The target is a transposase DDE domain-containing protein from Alphaproteobacteria, possibly a single domain of the full protein.

Target sequence: MKLDLPVPDFSSLSRRAGNLQLSNIKSKIGKEPVHLVVDSTGLKIFGAGEWQETKHGTRIKRRSWRKFHLGLDLNTGEILCSGLTEESVGDPTTLPELLGQVEGPGARFFGDGAYDGEQNRKELANRFEGVEVIIPPPKTAVPSPQAETASTARDKDILAIQTNGKMAWQKQTGYGQRARGETLMGRYKQVIGARLKSREFENQKTEAKVSVAVLNTMTALGRPAFERVS

Starting binder, an 89-residue minibinder: MKKAEKRLVEFLAKEGKKYPGVKELALLIINDIKNAKSLKEAKEIKDFFLFVISVFENMAKQGMISAEFVDRLGKKGKLAFDEYVKEFQ

Modelled complex:
């Protein structure tokens, strides 16, 4: 890692990140409906490992990371949406912002149990007509009071798991494909890095957006036939 | 078009052809180069280019792109950008 490179003026890079994203979108005319996997990971910031006191006098680690939310299209391997939040922001809270970045029709959505809930399922259905929502209900979930007369998709998932078991549900829905989100986060950290260089939060958001746009642009290199230079 | 600008644009266009993803990035950088109107803008474009080179260096360490290509692009590109920036002074 070249840690001695100048830190770019990230305040000016937001426009370039937007231009990179638009160029990528225009190159994808005629694409299949999206199969979206969302998940989050931590990115380190300056001051990692330092301690601070809360307003109640207890010691906690200094806020040393940001929560980085990513949405992957299973068809293209492209990152379609991203967001950077403070660590305390829950994953479900970011879903509307993430979905607002996704163009075109969506066929499937995969999320871990953190995304479970009727509100998130409603948001998904509102954004993507006919979307199949693949989110495991918690083990303790019970069907809604009206499940026998006005069953929701969530009620049906609960009953399918009760009837056939979680493994059968996972196989039937293809839930295992969600693991590709973990692979994506690993690739991001290998290629871009696990640390944000910017000091200010708004600049960290721009840095992350630029990094996503660059990684997406280089995804066309998948397994490229590149020149072997000796 | 200024001489250093023309050389920088031609360099990026030539080198960008090596990989489709690099071509897309090069075209966007070239557009910014042609539309820059101030020293500040020219320096910002150079800084963006160097950030992209840093990403490519990580990719080269993982065998995703030729290390020789990235080294050439970075070294010659920086020199060409330095000459381009001088035209605004």
């Amino acid at each position: 890692m070249k840690l001695d490179l100048p830190v770019p003026d990230f305040s000016s890079l937001s426009r370039r990140a937007g231009n990179l994203q638009l160029s990528n979108i225009k190159s994808k005319i005629g694409k299949e409906p999206v199969h979206l996997v969302v998940d989050s990971t931590g990115l380190k910031i300056f001051g990692a490992g330092e301690w601070q006191e809360t307003k109640h006098g207890t010691r906690i680690k200094r806020r040393s990371w940001r929560k980085f939310h990513l949405g992957l299209d299973l068809n293209t391997g492209e990152i379609l949406c991203s967001g950077l939040t403070e660590e305390s922001v829950g994953d479900p809270t970011t879903l509307p912002e993430l979905l607002g970045q996704v163009e075109g029709p969506g066929a499937r959505f995969f999320g871990d149990g953190a995304y479970d809930g009727e509100q998130n399922r409603k948001e998904l259905a509102n954004r993507f007509e006919g979307v199949e929502v693949i989110i495991p209900p918690p083990k303790t979930a019970v069907p809604s009071p009206q499940a026998e007369t006005a069953s929701t998709a969530r009620d049906k998932d609960i009953l399918a798991i009760q009837t056939n078991g979680k493994m059968a549900w996972q196989k039937q829905t293809g839930y295992g494909q969600r693991a590709r989100g973990e692979t994506l986060m690993g690739r991001y950290k290998q290629v871009i890095g696990a640390r944000l260089k910017s000091r200010e939060f708004e600049n960290q958001k721009t840095e992350a957006k630029v990094s996503v746009a660059v990684l997406n642009t280089m995804t066309a290199l998948g397994r490229p036939a590149f020149e072997r230079v000796s | 078009m200024k001489k250093a600008e023309k050389r920088l644009v031609e360099f990026l266009a030539k080198e960008g052809k090596k990989y489709p993803g690099v071509k897309e990035l090069a075209l966007l950088i070239i557009n910014d180069i042609k539309n820059a109107k101030s020293l500040k803008e020219a320096k910002e474009i150079k800084d963006f280019f160097l950030f992209v080179i840093s990403v490519f260096e990580n990719m080269a360490k993982q065998g995703m792109i030729s290390a020789e290509f990235v080294d050439r692009l970075g070294k010659k590109g920086k020199l060409a950008f330095d000459e381009y920036v001088k035209e605004f002074q």

The site is mostly helical, bringing together target residues from Ser12 to Leu20, Arg187 to Lys197, and Val210 to Gly222. Every structure and outcome here is computed from a model of the interface, not measured.

Each candidate makes substitutions in the best binder so far, called the template. The first template is the starting binder, which has no reliable predicted position on the target and so no contacts we can trust.

Would Leu25 to Ile, in the binder's second helix, disrupt binding to the target?

Result: No, predicted binding looks about the same, and the template stays. Ile25 rests against target Thr217, but rearranging the branches of this hydrophobic side chain brings no clear gain.

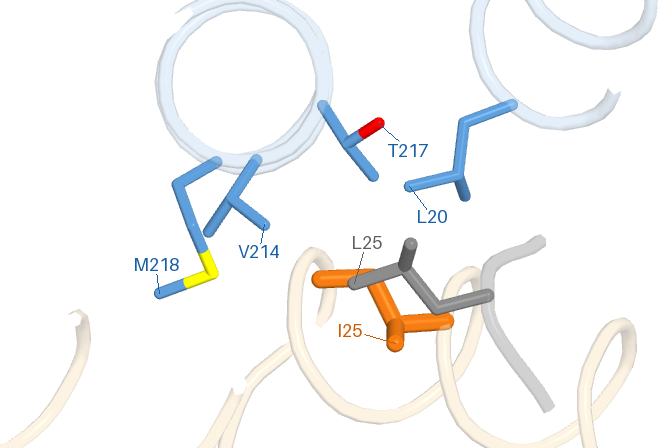
Leu25 to Ile beside target Leu20, Val214, Thr217 and Met218, with the old side chain gray, the new one orange and the target's residues blue. Each close-up shows one of several predicted models, with close polar atoms joined by dashes; some don't hold up in repeat predictions, and the text doesn't count them.

Now take Lys18 to His and Tyr19 to Trp in a loop, with Asn58 to Phe in the third helix, none with a known partner. Is the target held more firmly than by the template?

Result: No, less firmly, the model predicts. The three new rings give the binder no settled position, so contacts cannot explain the decline.

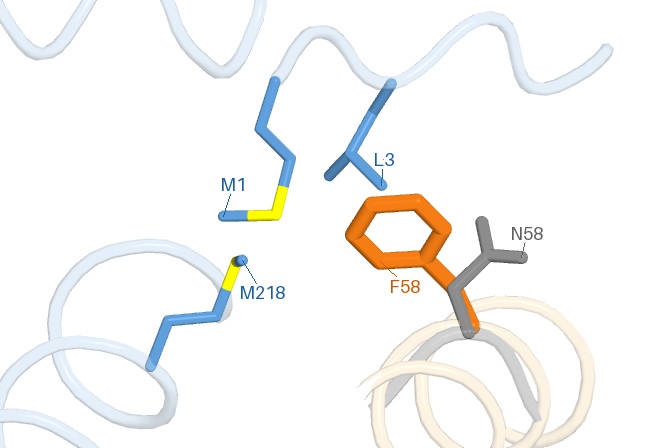
Asn58 to Phe near target Met1, Leu3 and Met218.

What would you expect from Tyr19 to Trp in the loop, together with Ile45 to Asp and Asn58 to Tyr in the third helix, again without established contacts?

Result: Probably weaker binding, by prediction, and still no dependable placement. Asp45 puts a charge where a hydrophobic group was, which may be costly, but its effect cannot be separated from the others.

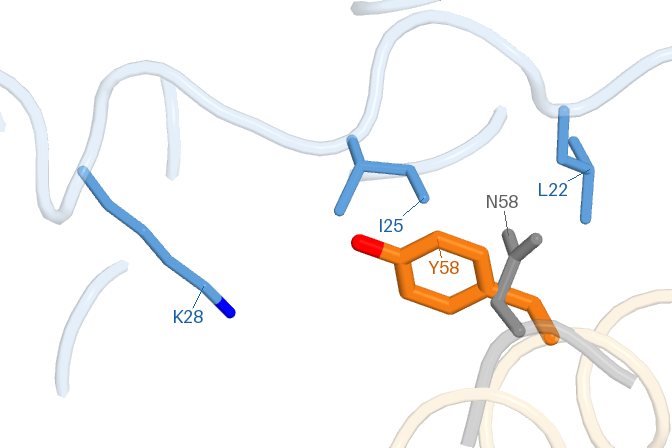
Asn58 to Tyr near target Leu22, Ile25 and Lys28.

Leu50 to Tyr in the third helix and Ser66 to Trp in a loop, neither with a known partner: keep or toss?

Result: Toss; predicted binding worsens. Large aromatic groups can bury a lot of surface, but these two do not anchor the binder anywhere convincing.

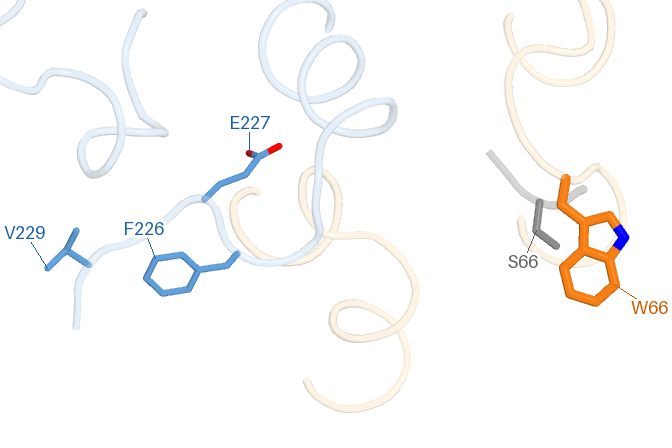
Ser66 to Trp near target Phe226, Glu227 and Val229.

Would Met59 to Phe and Lys61 to Arg, two third-helix positions with no assigned contacts, disrupt binding?

Result: Yes, modelled binding suffers. One substitution stays hydrophobic and the other stays positive, yet the binder remains unplaced and the cause is unclear.

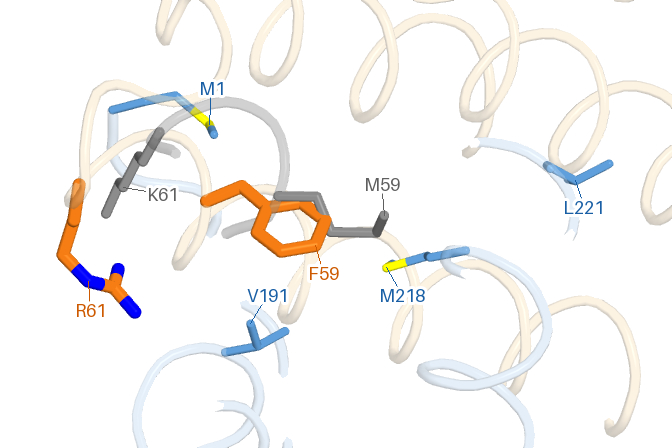
Met59 to Phe and Lys61 to Arg near target Val191, Met218 and Leu221.

Return to Leu25, whose partners in the template are uncertain. Does Leu25 to His hold the target more firmly?

Result: No, the predicted hold is looser, with no trustworthy arrangement. Since Ile was tolerated, we might infer that a polar ring suits this position less well than a hydrocarbon side chain.

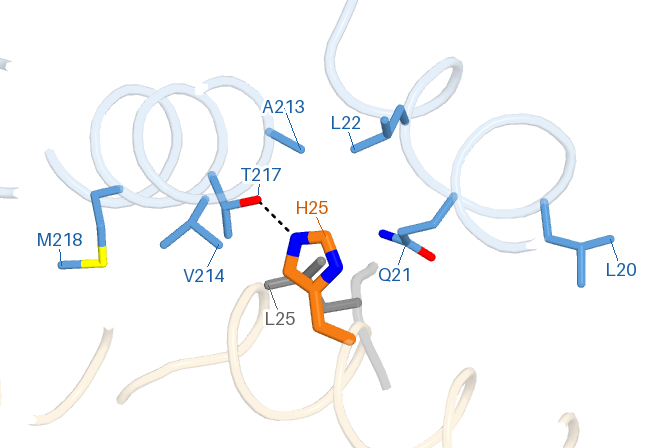
Leu25 to His near target Leu20, Val214, Thr217 and Met218.

What should Lys18 to Glu and Pro20 to Tyr in the loop, plus Met59 to Phe in the third helix, do to binding? None of the old residues has a defined contact.

Result: Probably weaken it, says the model, which finds no settled complex. Phe59 appears in a second losing candidate, but never alone, so we cannot blame it.

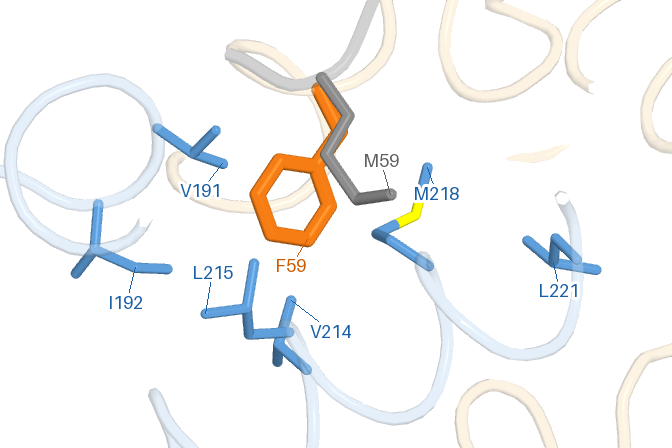
Met59 to Phe near target Val191, Ile192, Val214 and Met218.

Leu25 to Asn, Lys61 to Glu and Glu68 to Gly, in the second, third and fourth helices, all without known partners: keep or toss?

Result: Toss; computed binding declines and the placement stays uncertain. Asn makes position 25 polar, Glu reverses a charge and Gly tends to loosen helices, so any of them could contribute.

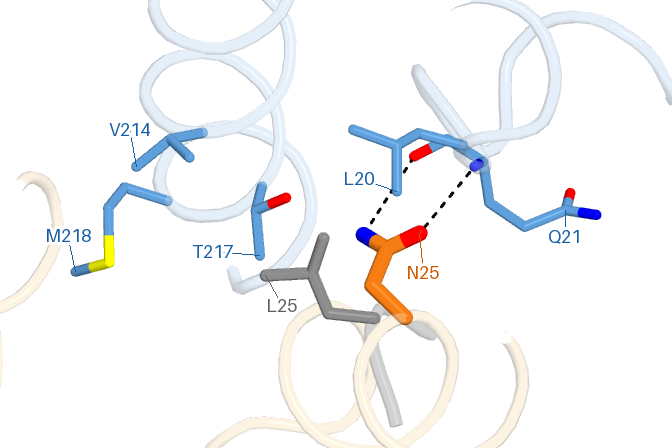
Leu25 to Asn near target Leu20, Val214, Thr217 and Met218.

Would Glu41 to Asp and Asn58 to Arg in the third helix, with Glu68 to Arg in the fourth, disrupt binding? Their contacts, too, are unknown.

Result: Yes, binding is predicted to weaken. The binder becomes more positive but finds no reliable seat, leaving no contacts to explain the loss.

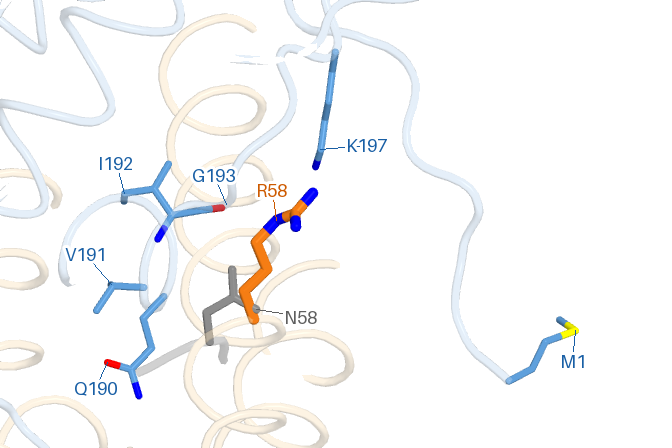
Asn58 to Arg near target Gln190, Val191, Ile192 and Lys197.

Consider Leu25 to Met, again at that unplaced second-helix position. Is the target bound more firmly?

Result: Yes, far more firmly in the prediction, and this becomes the template. The binder now has a defined position, with Met25 against target Val214, Thr217 and Met218. A flexible, unbranched hydrophobic side chain plausibly adapts well to this largely nonpolar patch.

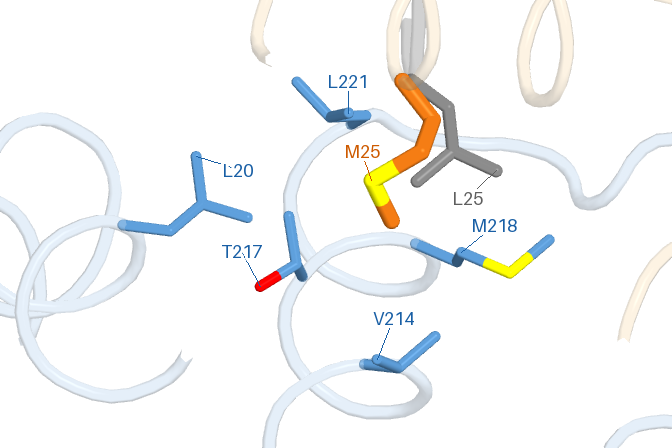
Leu25 to Met beside target Val214, Thr217 and Met218.

Met25 lies on that patch, binder Ile45 leans on target Arg16, and binder Asn58 hydrogen-bonds to the backbone of target Gln190 and Val191. What do you expect from Met25 to Leu, Ile45 to Val and Asn58 to Leu?

Result: Probably much weaker binding, as the model can no longer place the binder. Leu58 cannot make side-chain hydrogen bonds, Val45 has less reach, and Leu25 undoes the previous gain; their shares are unknown.

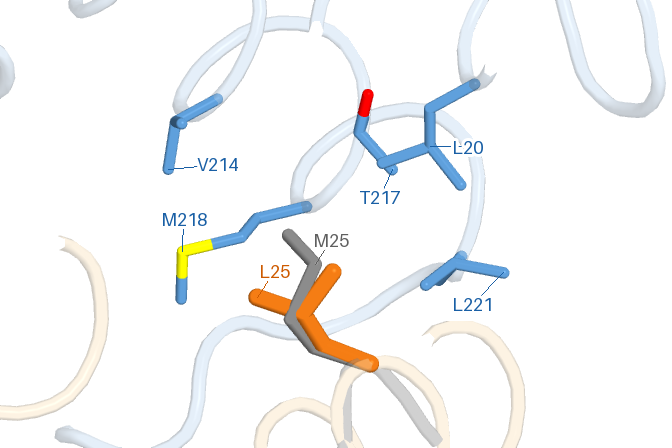
Met25 to Leu, overlaid near target Val214, Thr217 and Met218.

Phe11 to Val in the first helix and Lys18 to Pro in the loop, where neither old residue steadily touches the target: keep or toss?

Result: Keep; predicted binding improves, giving a new template. Neither new residue makes steady contact, but the binder shifts: its Pro20 meets target Gly222, its Ile29 meets target Leu20, and its Phe51 leaves target Phe10. The benefit is presumably indirect, perhaps through altered internal packing or a stiffer loop.

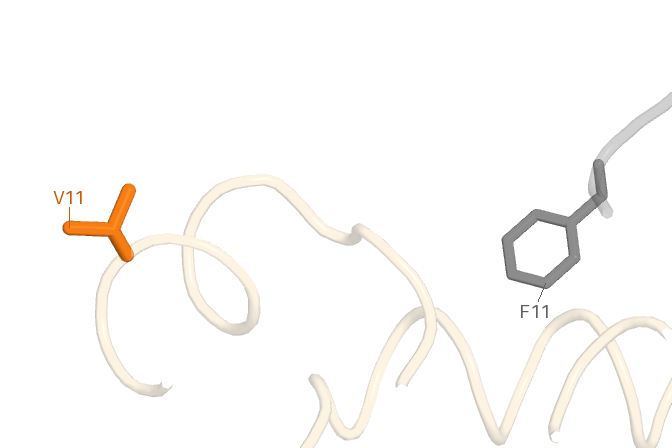
Phe11 to Val, with no target residue close enough to be drawn.

Met25 now nestles against target Leu20, Val214, Thr217 and Met218. Would Met25 to Asp disrupt binding?

Result: Yes, severely in the model, and the binder loses its defined position. Burying a short, charged side chain against nonpolar groups is probably too costly, in keeping with the His and Asn candidates.

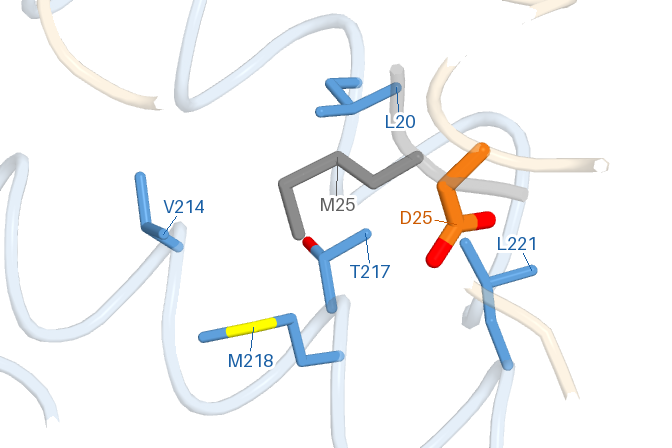
Met25 to Asp, overlaid near target Leu20, Val214, Thr217 and Met218.

Val9, in the first helix, has no steady partner; Met25 holds its patch; and Gln62, in the third helix, just grazes target Gln190. Do Val9 to Ile, Met25 to Leu and Gln62 to Asn give a firmer hold?

Result: Yes, a firmer predicted hold, and all three enter the template. Asn62 hydrogen-bonds to the backbone of target Gln190, which may offset lost packing: Leu25 keeps only target Thr217 and Met218, and binder Ile29 leaves target Leu20. Ile9 makes no steady contact. No single substitution can take the credit, but Leu25 evidently works in this setting.

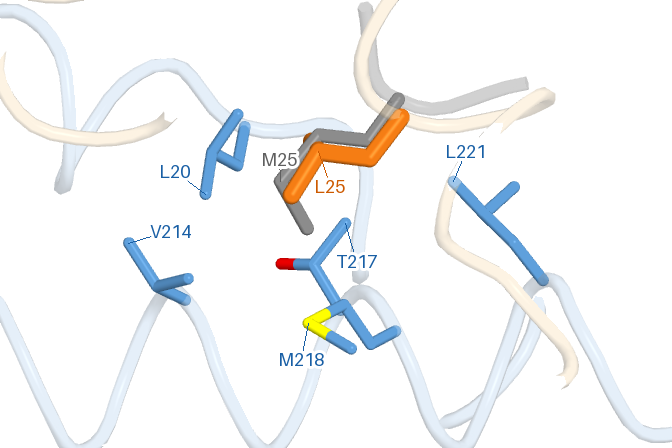
Met25 to Leu beside target Leu20, Val214, Thr217 and Met218.

Leu25 touches target Thr217 and Met218, while Phe48, in the third helix, sits among target Leu13, Arg16, Ala17, Leu20 and Val214. What would Leu25 to Ile with Phe48 to Tyr do?

Result: Probably weaken binding, according to the model. Ile25 adds target Val214, but Tyr48 gives up target Ala17 and Leu20 while gaining Val210, and binder Phe56 leaves target Met218. The added hydroxyl may fit this hydrophobic pocket poorly, though it is not tested alone.

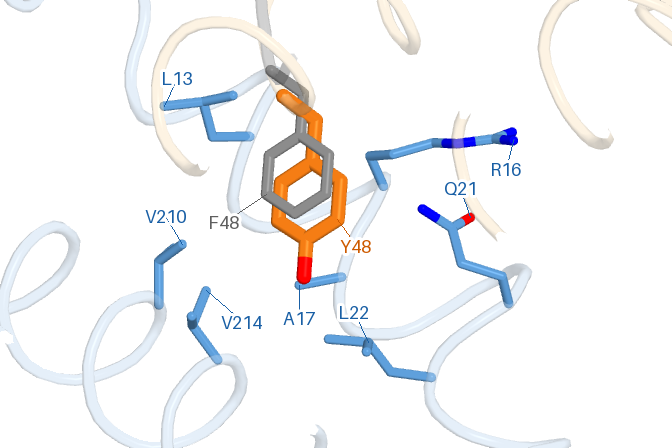
Phe48 to Tyr among target Leu13, Arg16, Ala17, Val210 and Val214.

In the third helix, Glu44 touches target Ser12 and forms a salt bridge with target Arg15, while Met59 lies against target Val191 and Met218. Glu44 to Tyr and Met59 to Asn: keep or toss?

Result: Toss; predicted binding worsens greatly, and no reliable arrangement survives. The likely reason is that a charge pair and a hydrophobic contact are removed together.

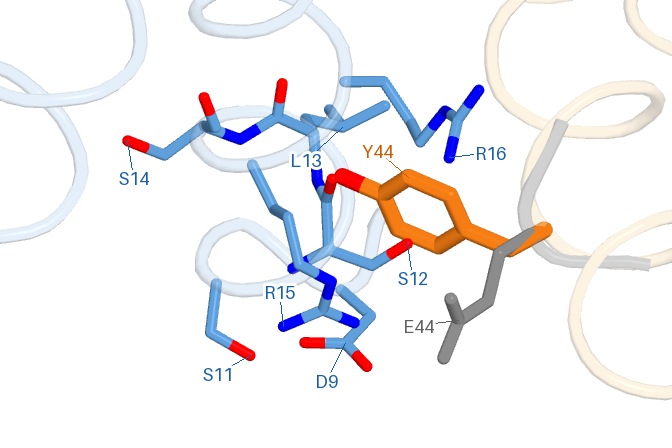
Glu44 to Tyr, overlaid near target Ser12, Arg15 and Arg16.

The binder's loop residue Gly21 brushes target Met218, Leu221 and Gly222. In its third helix, Phe51 contacts target Leu13, Val210 and Val214, and Val55 contacts target Val191 and Ile192. Would Gly21 to Ile, Phe51 to Ala and Val55 to Phe disrupt binding?

Result: Yes, predicted binding falls sharply. Ile21 presses closer to the same neighbors and Phe55 reaches target Ile192, Ser211 and Val214, but Ala51 only skims target Leu13. The binder shifts: its Glu24 pairs with target Arg228 and its Asn58 bonds to the backbone of target Lys189, while its Leu25 loses target Thr217 and its Phe56 loses target Met218. Bulk added elsewhere apparently does not replace the original fit.

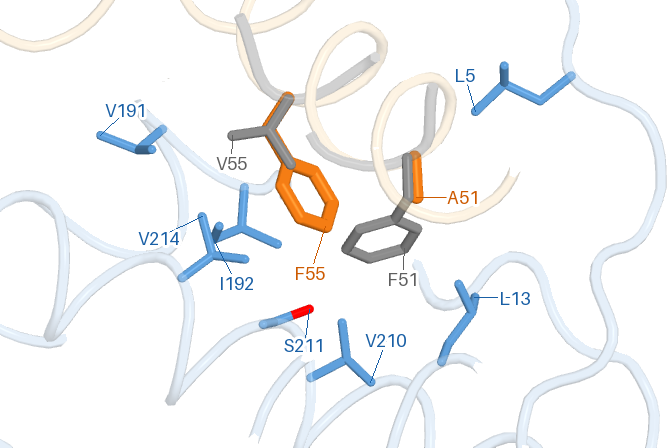
Phe51 to Ala and Val55 to Phe near target Leu13, Ile192, Val210 and Val214.

Glu24, in the second helix, rests on target Leu221, and Met59 spans target Val191 and Met218. Do Glu24 to Lys and Met59 to Ala bind the target more firmly?

Result: No, far less firmly by prediction. Lys24 still touches target Leu221, but Ala59 retains only target Val191. Binder Leu25 and Phe48 lose target Met218 and Val214 respectively, and binder Glu44 approaches the like-charged target Asp9. New contacts from binder Phe51 to target Glu207 and binder Asn58 to target Ile192 do not compensate. A gap at position 59 may loosen the interface, though the charge reversal could also matter.

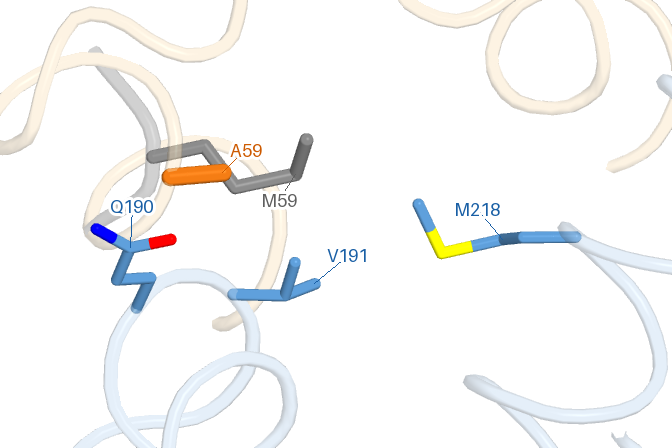
Met59 to Ala beside target Gln190, Val191 and Met218.

The best design is therefore the template carrying Val9 to Ile, Phe11 to Val, Lys18 to Pro and Gln62 to Asn, with position 25 back at Leu. Its modelled interface is well defined, and its predicted binding is far better than the starting binder's.

Final sequence: MKKAEKRLIEVLAKEGKPYPGVKELALLIINDIKNAKSLKEAKEIKDFFLFVISVFENMAKNGMISAEFVDRLGKKGKLAFDEYVKEFQ

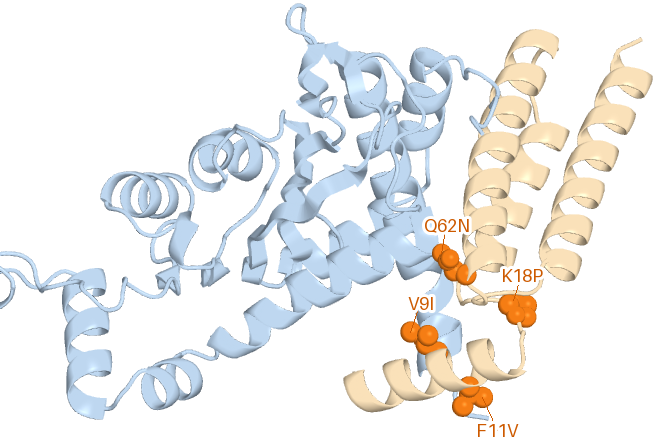
The final complex, with the target pale blue, the binder pale orange and side chains that differ from the start as orange spheres.

So what does this target want? The predictions favor a hydrophobic center: binder Phe48 and Phe51 against target Leu13 and Val214, binder Val55 against target Val191 and Ile192, and binder Phe56 and Met59 against target Met218. Binder position 25 needs a nonpolar side chain beside target Thr217 and Met218, either Met or, in the right setting, Leu.

Around that center, they favor matched polar partners. Binder Asp32 and Glu41 pair with target Arg16, and binder Glu44 with target Arg15. Binder Asn58 and Asn62 hydrogen-bond to the target backbone around Gln190, binder Tyr19 to target Arg187, and binder Ser54 to target Lys197. Val11 and Pro18 appear to help as a pair without steady contact of their own.

The predictions argue against polar or charged residues at binder position 25. More tentatively, since these substitutions come in groups, they argue against shrinking Phe51 or Met59, adding a hydroxyl to Phe48, or giving up the acid at 44 or the amide at 58.